A tryptophan in a loop was the most distinctive residue of this site on the target, a barstar (barnase inhibitor) domain-containing protein from Pseudomonas. The binder was an 82-residue miniprotein that met the target with two helices.

Target sequence: MLPFKFVDIPPSYDAAEVFYVQIDPSIGIAEELIRALYYLLWLPGCFGFNWDALYDCLRDLSWIPCRKIVLVHVTLPELPREDLQVYLEILRDAVFDWVGDEGHEIEVVFREIDRLTVEDLLEK

Starting binder: QEEERRRAALRARYMLQALENLANALRQQMRKSEAAARSGSDDSRRAAERRRAQLARLVSNFLDRFDDRPDLREELFRLLRQ

Structure prediction before any mutation:
């Protein structure tokens, strides 16, 4: 039911066809994750550095010149549970918001070994 | 002190990744503009020019984010000359 891909090996993507973002495994606090995404997704200069602002940006993406955007999590970020849950909810909702839209497509990737943890955080 | 070095290394990694993506996007736009020029269509050329101008504004705004990292700004200019 979750709109995520779970893989055994991190995929490689053609930079000519997708906007590829890899989430660094050493990120351990929400502030740093949001700052990393600010740079990685080229978020607007007026970005507010909070979860709601991140979600609004993920629903826009008009500044990204690629249709397909891929977020790869080398490992699941070791955030406090509440922050990780909010992050995953935002990603899930953003992926669903783009379904059927010709403007963009978001693909969110985790390791297969992280599947049960992700499902547990979002199915409660 | 060691934690500060770790955080600085982390930030350098995701900033460099962002710059590499920007350079790739610019190279792709240059290829599309060249293809549009070969097509001979004025509409295709104008569309490619609008996309190039949009991307140039993105580059300008992006460089302001690295005002405190002249090494990363220099790396972007190096990538753009390829």
């Amino acid at each position: 039911m979750l709109p995520f891909k779970f893989v055994d090996i991190p995929p490689s993507y053609d930079a000519a066809e997708v906007f590829y973002v890899q989430i660094d495994p050493s990120i351990g606090i929400a502030e740093e994750l949001i700052r990393a995404l600010y740079y990685l997704l080229w978020l607007p200069g007026c970005f507010g550095f909070n979860w709601d602002a991140l979600y609004d940006c993920l629903r826009d993406l008009s500044w990204i010149p690629c249709r397909k955007i891929v977020l790869v999590h080398v490992t699941l970020p070791e955030l406090p549970r509440e922050d990780l849950q909010v992050y995953l909810e935002i990603l899930r909702d953003a992926v669903f918001d783009w379904v059927g839209d010709e403007g963009h497509e978001i693909e969110v990737v985790f390791r297969e070994i992280d599947r049960l943890t992700v499902e547990d955080l979002l199915e409660k | 002190q060691e934690e500060e070095r770790r955080r600085a290394a982390l930030r350098a990694r995701y900033m460099l990744q962002a710059l590499e993506n920007l350079a790739n996007a610019l190279r792709q736009q240059m290829r599309k503009s060249e293809a549009a020029a070969r097509s001979g269509s004025d509409d295709s050329r104008r569309a490619a020019e609008r996309r190039r101008a949009q991307l140039a504004r993105l580059v300008s705004n992006f460089l302001d984010r690295f005002d405190d990292r002249p090494d990363l700004r220099e790396e972007l200019f190096r990538l753009l000359r390829q």

That tryptophan, target Trp42, lay just beyond a helix bearing Glu32, Tyr39 and Leu40. The site also took in a strand bearing Phe19 and loops around Asp24 and Pro65. Every structure and every effect on binding described here was computed, and none was measured. Each mutant was made from, and compared with, the best design so far, called the incumbent.

## Mutant 1: R7E, R13N, N21W

In the binder's first helix, Arg7 had no steady target contact, while Arg13 formed a salt bridge with target Asp24 and a hydrogen bond to Ser26. Binder Asn21 rested on target Phe19 and hydrogen-bonded to the Tyr20 backbone. Should R7E, R13N and N21W be adopted, the prediction ran, the target would be held more tightly.

Trp21 lay against target Phe19 and Pro65, whereas Asn13 only grazed Asp24. The larger ring plausibly helped, though this mutant alone could not assign credit. All three substitutions were carried forward.

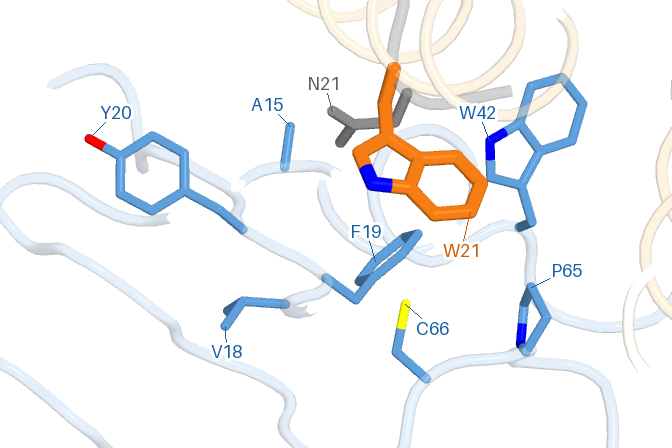
N21W among target Phe19, Trp42 and Pro65, with the old side chain gray, the new one orange and target residues blue. Only one of the repeated predictions is pictured each time, with dashes for its possible hydrogen bonds; the text counts only contacts that most of the models share.

## Mutant 2: A18G

Binder Ala18 sat against target Trp42. It was through A18G that the binder was modified, and its predicted affinity fell sharply. Gly18 made a backbone hydrogen bond to Trp42 but had no methyl group to pack there. Lost packing or a more flexible helix may have been the cost in this background.

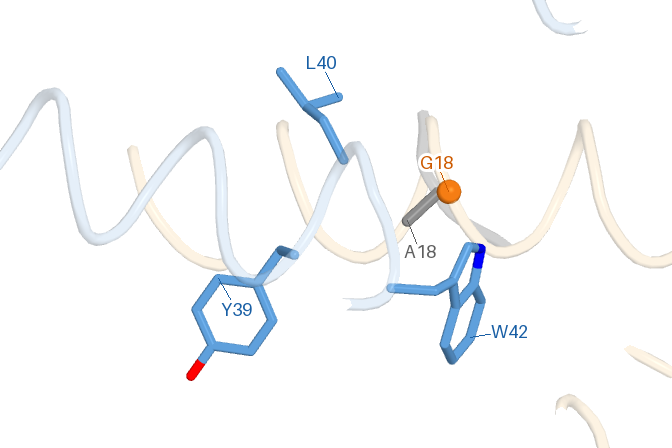
A18G beside target Tyr39, Leu40 and Trp42.

## Mutant 3: L22F

Binder Leu22 also leaned on target Trp42. As a result of L22F, much predicted affinity was lost. The binder could no longer be placed reliably, so the new contacts were unknown; a rigid ring may not have fitted where leucine did.

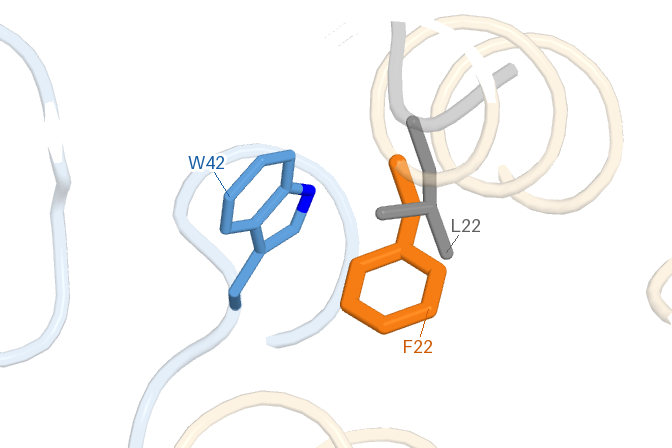
L22F next to target Trp42.

## Mutant 4: R65K

Arg65, in the binder's second helix, lay along target Tyr38 and Tyr39 and hydrogen-bonded to the Tyr38 side chain and the backbones of Tyr38 and Leu43. Computationally, the binder carrying R65K bound favorably compared with the incumbent, and replaced it.

Lys65 kept the packing and backbone bonds, so the bond to the tyrosine side chain appeared dispensable. Binder Asn61 also came against Trp42, suggesting that lysine's smaller tip let the helix settle better.

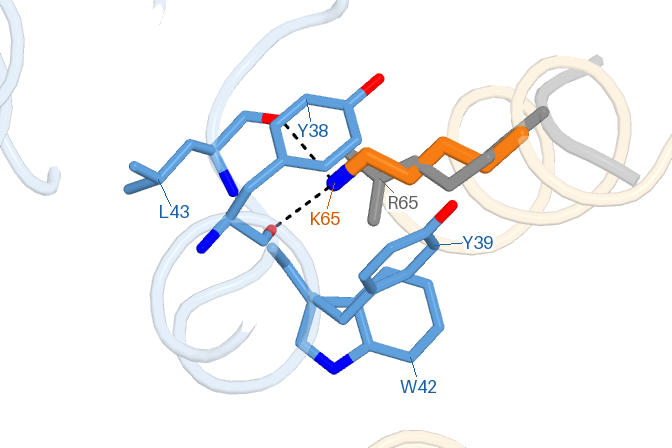
R65K with target Tyr38, Tyr39, Trp42 and Leu43.

## Mutant 5: E3L

Binder Glu3 made no lasting contact with the target. Should E3L be adopted, the target was expected to be held far more weakly. Leu3 found no partner either, yet binder Leu10 lost target Ile27, and binder Tyr14 lost Glu32. The contacts did not explain how the effect reached those residues.

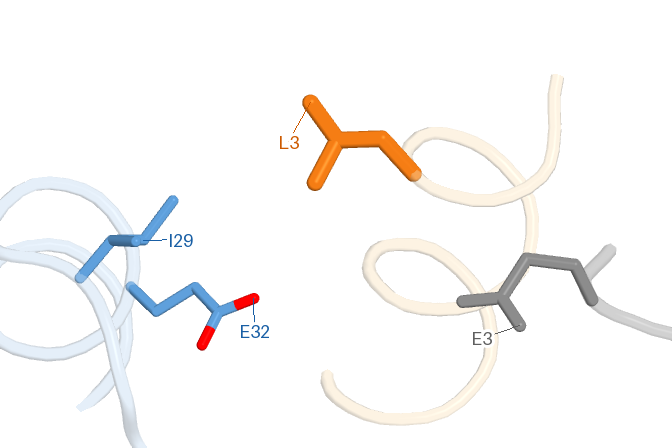
E3L with target Ile29 and Glu32, the old binder laid onto the new pose.

## Mutant 6: Y14A

Binder Tyr14 hydrogen-bonded to target Glu32 and stretched across Glu32, Arg35, Ala36, Tyr39 and Leu40. The binder was modified through Y14A, and its computed affinity fell steeply. Ala14 reached only Tyr39 and Leu40, and nearby salt bridges rearranged. Uncovering part of the target helix was the likely cost here.

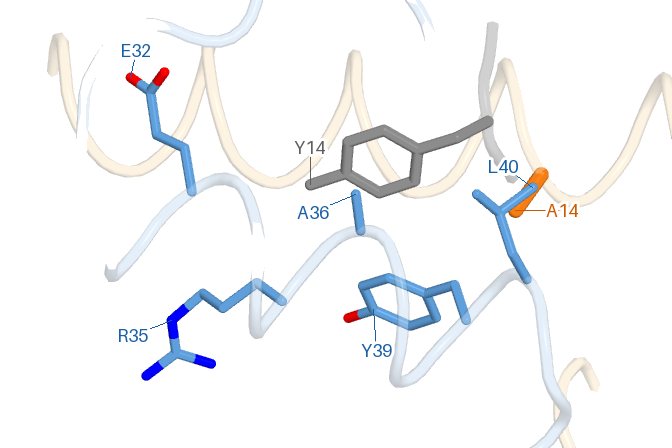
Y14A against target Glu32, Arg35, Ala36, Tyr39 and Leu40.

## Mutant 7: F66L

Binder Phe66 touched both target Tyr39 and Trp42. As a result of L66 replacing it in F66L, modelled affinity dropped greatly, and no dependable bound arrangement emerged. Leucine is hydrophobic too, so the size or flat face of phenylalanine probably mattered beside these two aromatic residues.

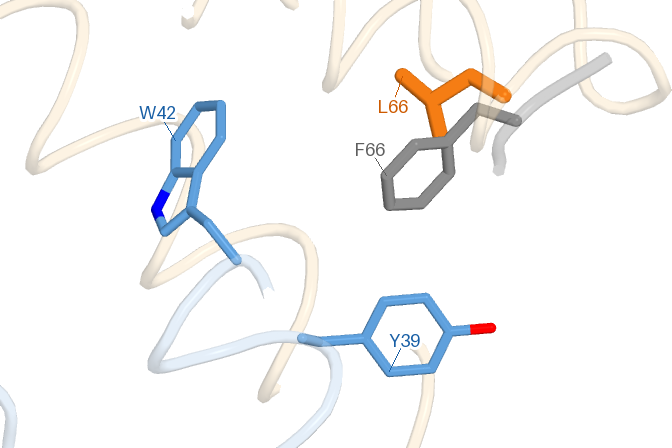
F66L beside target Tyr39 and Trp42.

## Mutant 8: Q54H

Binder Gln54 hydrogen-bonded to the backbones of target Ser62 and Ile64 and rested on Pro65. Computationally, the Q54H binder bound much less favorably than the incumbent. His54 kept Pro65 but made neither bond, and the first helix lost contacts with target Ile27 and Glu32. A flexible amide apparently matched this loop better than a ring.

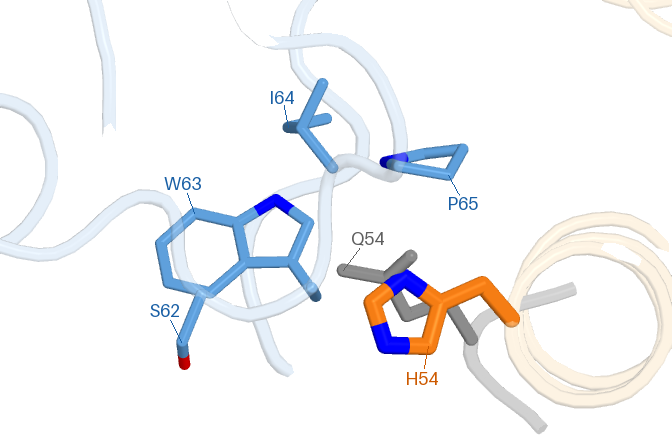
Q54H at the target loop from Ser62 to Pro65.

## Mutant 9: L22Y

Binder Leu22 still lay against target Trp42. Should L22Y be adopted, the calculation indicated, the target would be held much more weakly. As with phenylalanine, the binder's placement became uncertain, strengthening the inference that this position lacked room for an aromatic ring.

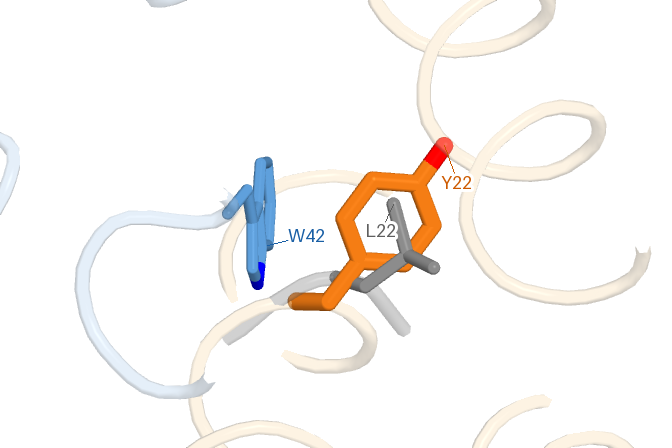
L22Y next to target Trp42.

## Mutant 10: R11K, L58Y, K65Y

Binder Arg11 formed a salt bridge with target Glu32, close to the like charge of Arg35. Binder Leu58 touched Trp42, Trp63 and Pro65, and Lys65 held its contacts with Tyr38, Tyr39 and Leu43. It was through R11K, L58Y and K65Y that the binder was altered, and its predicted affinity fell a long way.

No trustworthy complex was obtained. The tyrosines may have crowded the region around Trp42, but no single substitution could be blamed.

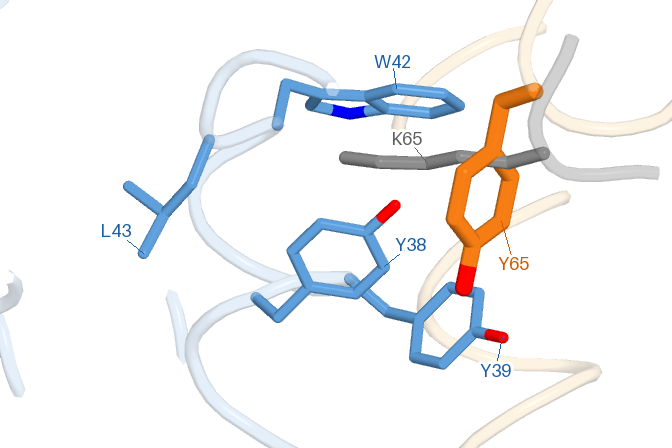
K65Y with target Tyr38, Tyr39, Trp42 and Leu43, the mutant laid onto the incumbent's pose.

## Mutant 11: Y14A, A18G, Q28V

Binder Tyr14 covered the target helix, Ala18 met Trp42, and Gln28 touched target Ala16 and bonded to its backbone. As a result of Y14A, A18G and Q28V, predicted affinity was neither appreciably gained nor lost, and the incumbent stayed.

Ala14 touched Tyr39 and Leu40, Gly18 hardly reached Trp42, and Val28 rested on Ala16. The binder shifted, bringing its Arg6 to target Ser26 and Glu32. That shift may have offset two substitutions that had each been very costly alone: effects need not add when a binder moves.

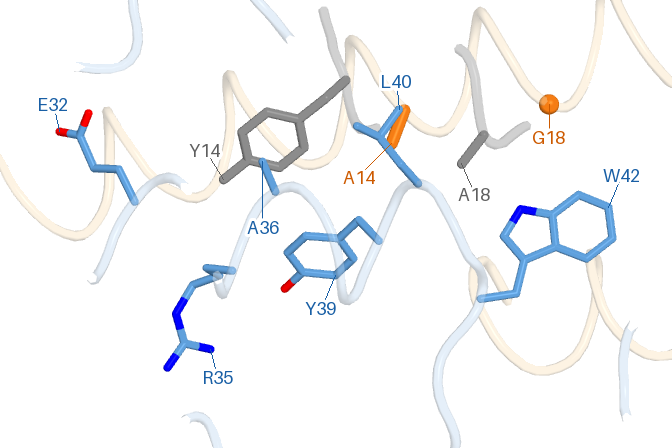
Y14A and A18G with target Glu32, Tyr39, Leu40 and Trp42.

## Mutant 12: N13Q, Y14H, F66V

Binder Asn13 only brushed target Asp24, Tyr14 spanned the helix from Glu32 to Leu40, and Phe66 met Tyr39 and Trp42. Computationally, the binder carrying N13Q, Y14H and F66V compared very unfavorably with the incumbent.

Gln13 gained a hydrogen bond to Asp24, but His14 missed Glu32 and Arg35, and Val66 had no steady partner. The combined losses probably outweighed the gains.

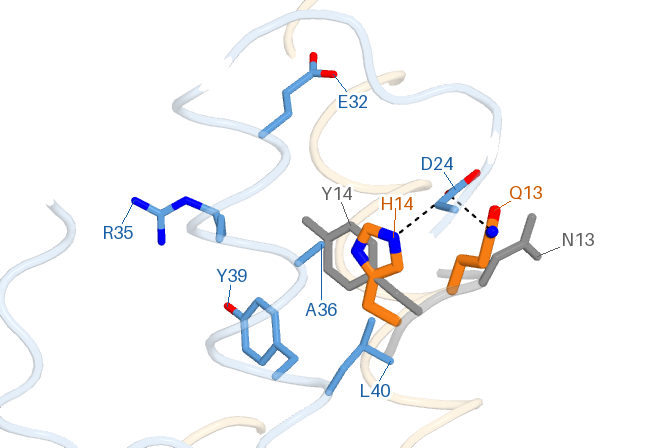
Y14H and N13Q with target Asp24, Glu32, Ala36 and Tyr39.

## Mutant 13: N13R

Binder Asn13 remained barely within reach of target Asp24. Should N13R be adopted, the target was predicted to be held more tightly. This return to the starting residue restored the salt bridge with Asp24 and the hydrogen bond to Ser26, while binder Ala18 and Leu19 gained contacts with Trp42.

Arginine's length and charge likely suited the acidic loop, implying that the first mutant had improved despite R13N. This design became the incumbent.

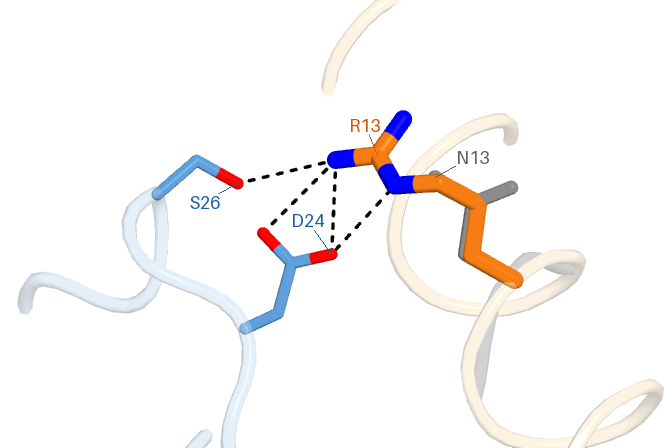
N13R beside target Asp24 and Ser26.

## Mutant 14: R6L, Y14M, Q54R

Binder Arg6 skimmed target Ser26, Tyr14 lay across the target helix, and Gln54 bonded to the Ser62 and Ile64 backbones. The binder was modified through R6L, Y14M and Q54R, and its expected affinity fell heavily.

Leu6 had no steady contact, Met14 reached only Ala36 and Leu40, and Arg54 kept only Pro65. Hydrogen bonds lost from both helices offered a likely reason, though the contributions could not be separated.

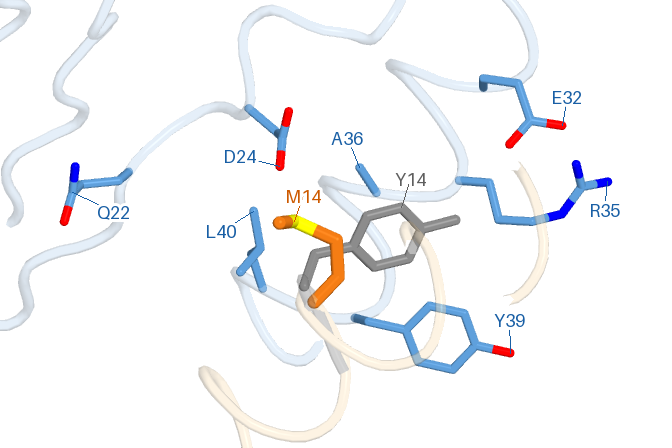
Y14M with target Glu32, Ala36, Tyr39 and Leu40.

## Mutant 15: A18F, Q54F, R57W

Binder Ala18 met target Trp42 through packing and a backbone hydrogen bond. Gln54 held the target's Ser62 loop, where binder Arg57 also bonded to Ser62 and lay against Trp63. As a result of A18F, Q54F and R57W, a great deal of computed affinity was lost.

The mutant could not be positioned with confidence. Three bulky rings may have combined crowding with the loss of polar bonds.

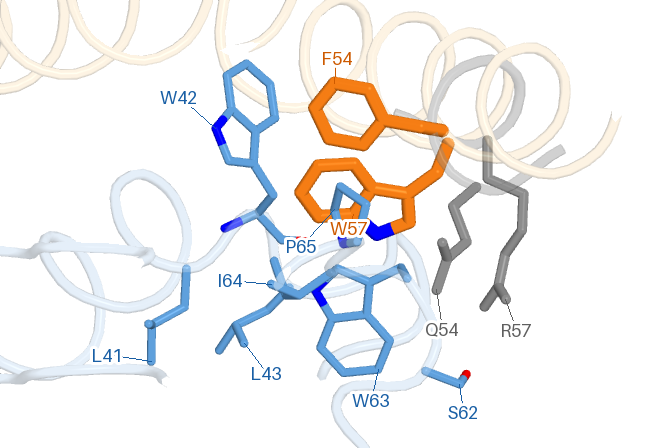
Q54F and R57W with target Ser62, Trp63, Ile64 and Pro65, the mutant laid onto the incumbent's pose.

## Mutant 16: N61F

Binder Asn61 touched target Trp42 and hydrogen-bonded to the backbones of Trp42 and Leu43. Computationally, the binder carrying N61F bound far less favorably than the incumbent.

Phe61 reached Phe19, Trp42 and Pro65, but the binder moved, and its Leu10 left Asp24, Ile27 and Glu32. The new packing seemingly could not repay the lost backbone bonds and the displacement.

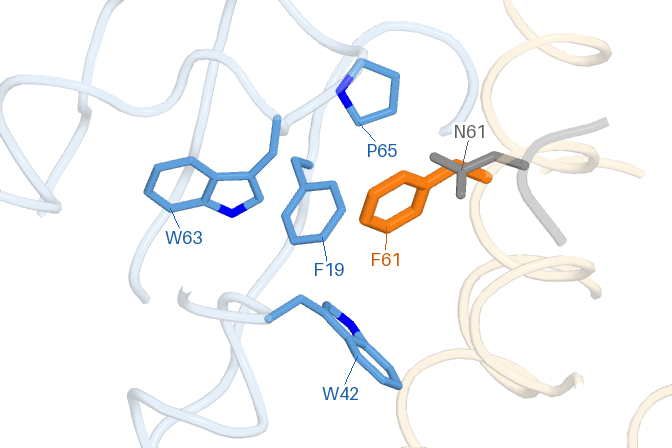
N61F with target Phe19, Trp42, Trp63 and Pro65, the old binder laid onto the new pose.

## Mutant 17: W21N

Binder Trp21 lay against target Phe19, Trp42 and Pro65. Should W21N be adopted, the target was expected to be held far more weakly. Asn21 kept Phe19 and regained its bond to the Tyr20 backbone, but reached neither Trp42 nor Pro65. This reversion isolated position 21 and suggested that broad nonpolar contact was worth more there than the hydrogen bond.

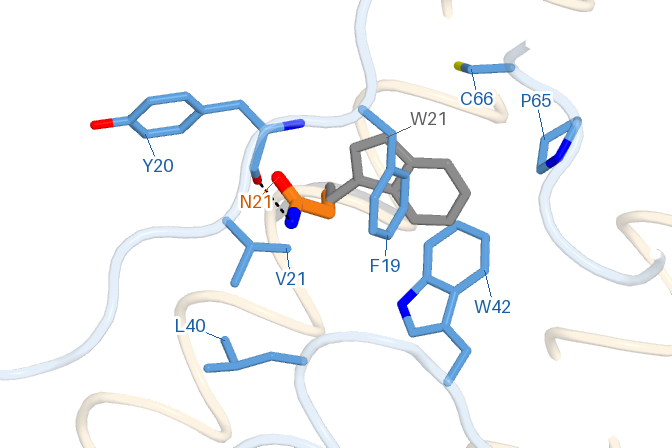
W21N among target Phe19, Tyr20, Trp42 and Pro65.

## The resulting design

Mutant 13 was the best overall, with predicted binding far better than at the start. It carried R7E, N21W and R65K, of which R7E was never tested alone.

Final binder: QEEERREAALRARYMLQALEWLANALRQQMRKSEAAARSGSDDSRRAAERRRAQLARLVSNFLDKFDDRPDLREELFRLLRQ

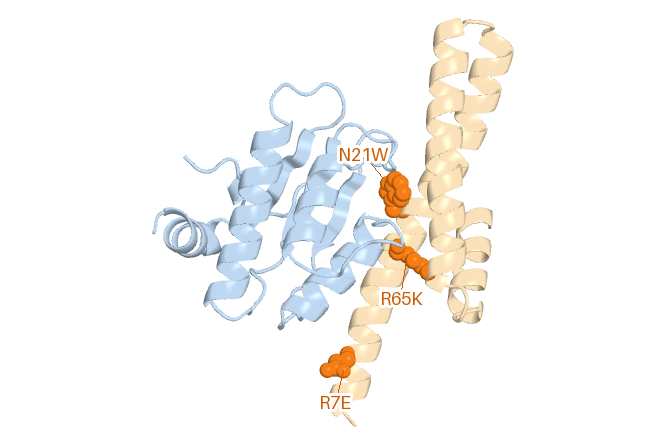
The final complex, with the target pale blue, the binder pale orange and the side chains changed by R7E, N21W and R65K as orange spheres.

## What the target wanted

The predictions favored a close fit around target Trp42, supplied by a small Ala18, a broad Trp21, an aliphatic Leu22 and an aromatic Phe66 on the binder. Along the target helix they favored binder Tyr14, which combined wide packing with a hydrogen bond to Glu32, although one shifted mutant did about as well without Tyr14 or Ala18.

Where the target offered polar groups, the preferred binder residues were Arg13 for Asp24 and Ser26, the amides Gln54 and Asn61 for loop backbone, and lysine over arginine at position 65.

The predictions disfavored aromatic rings at binder positions 22 and 61, histidine at 54, and smaller side chains at 21 and 66. They also disfavored leucine in place of Glu3, a warning against assuming that a residue without target contacts is free to change.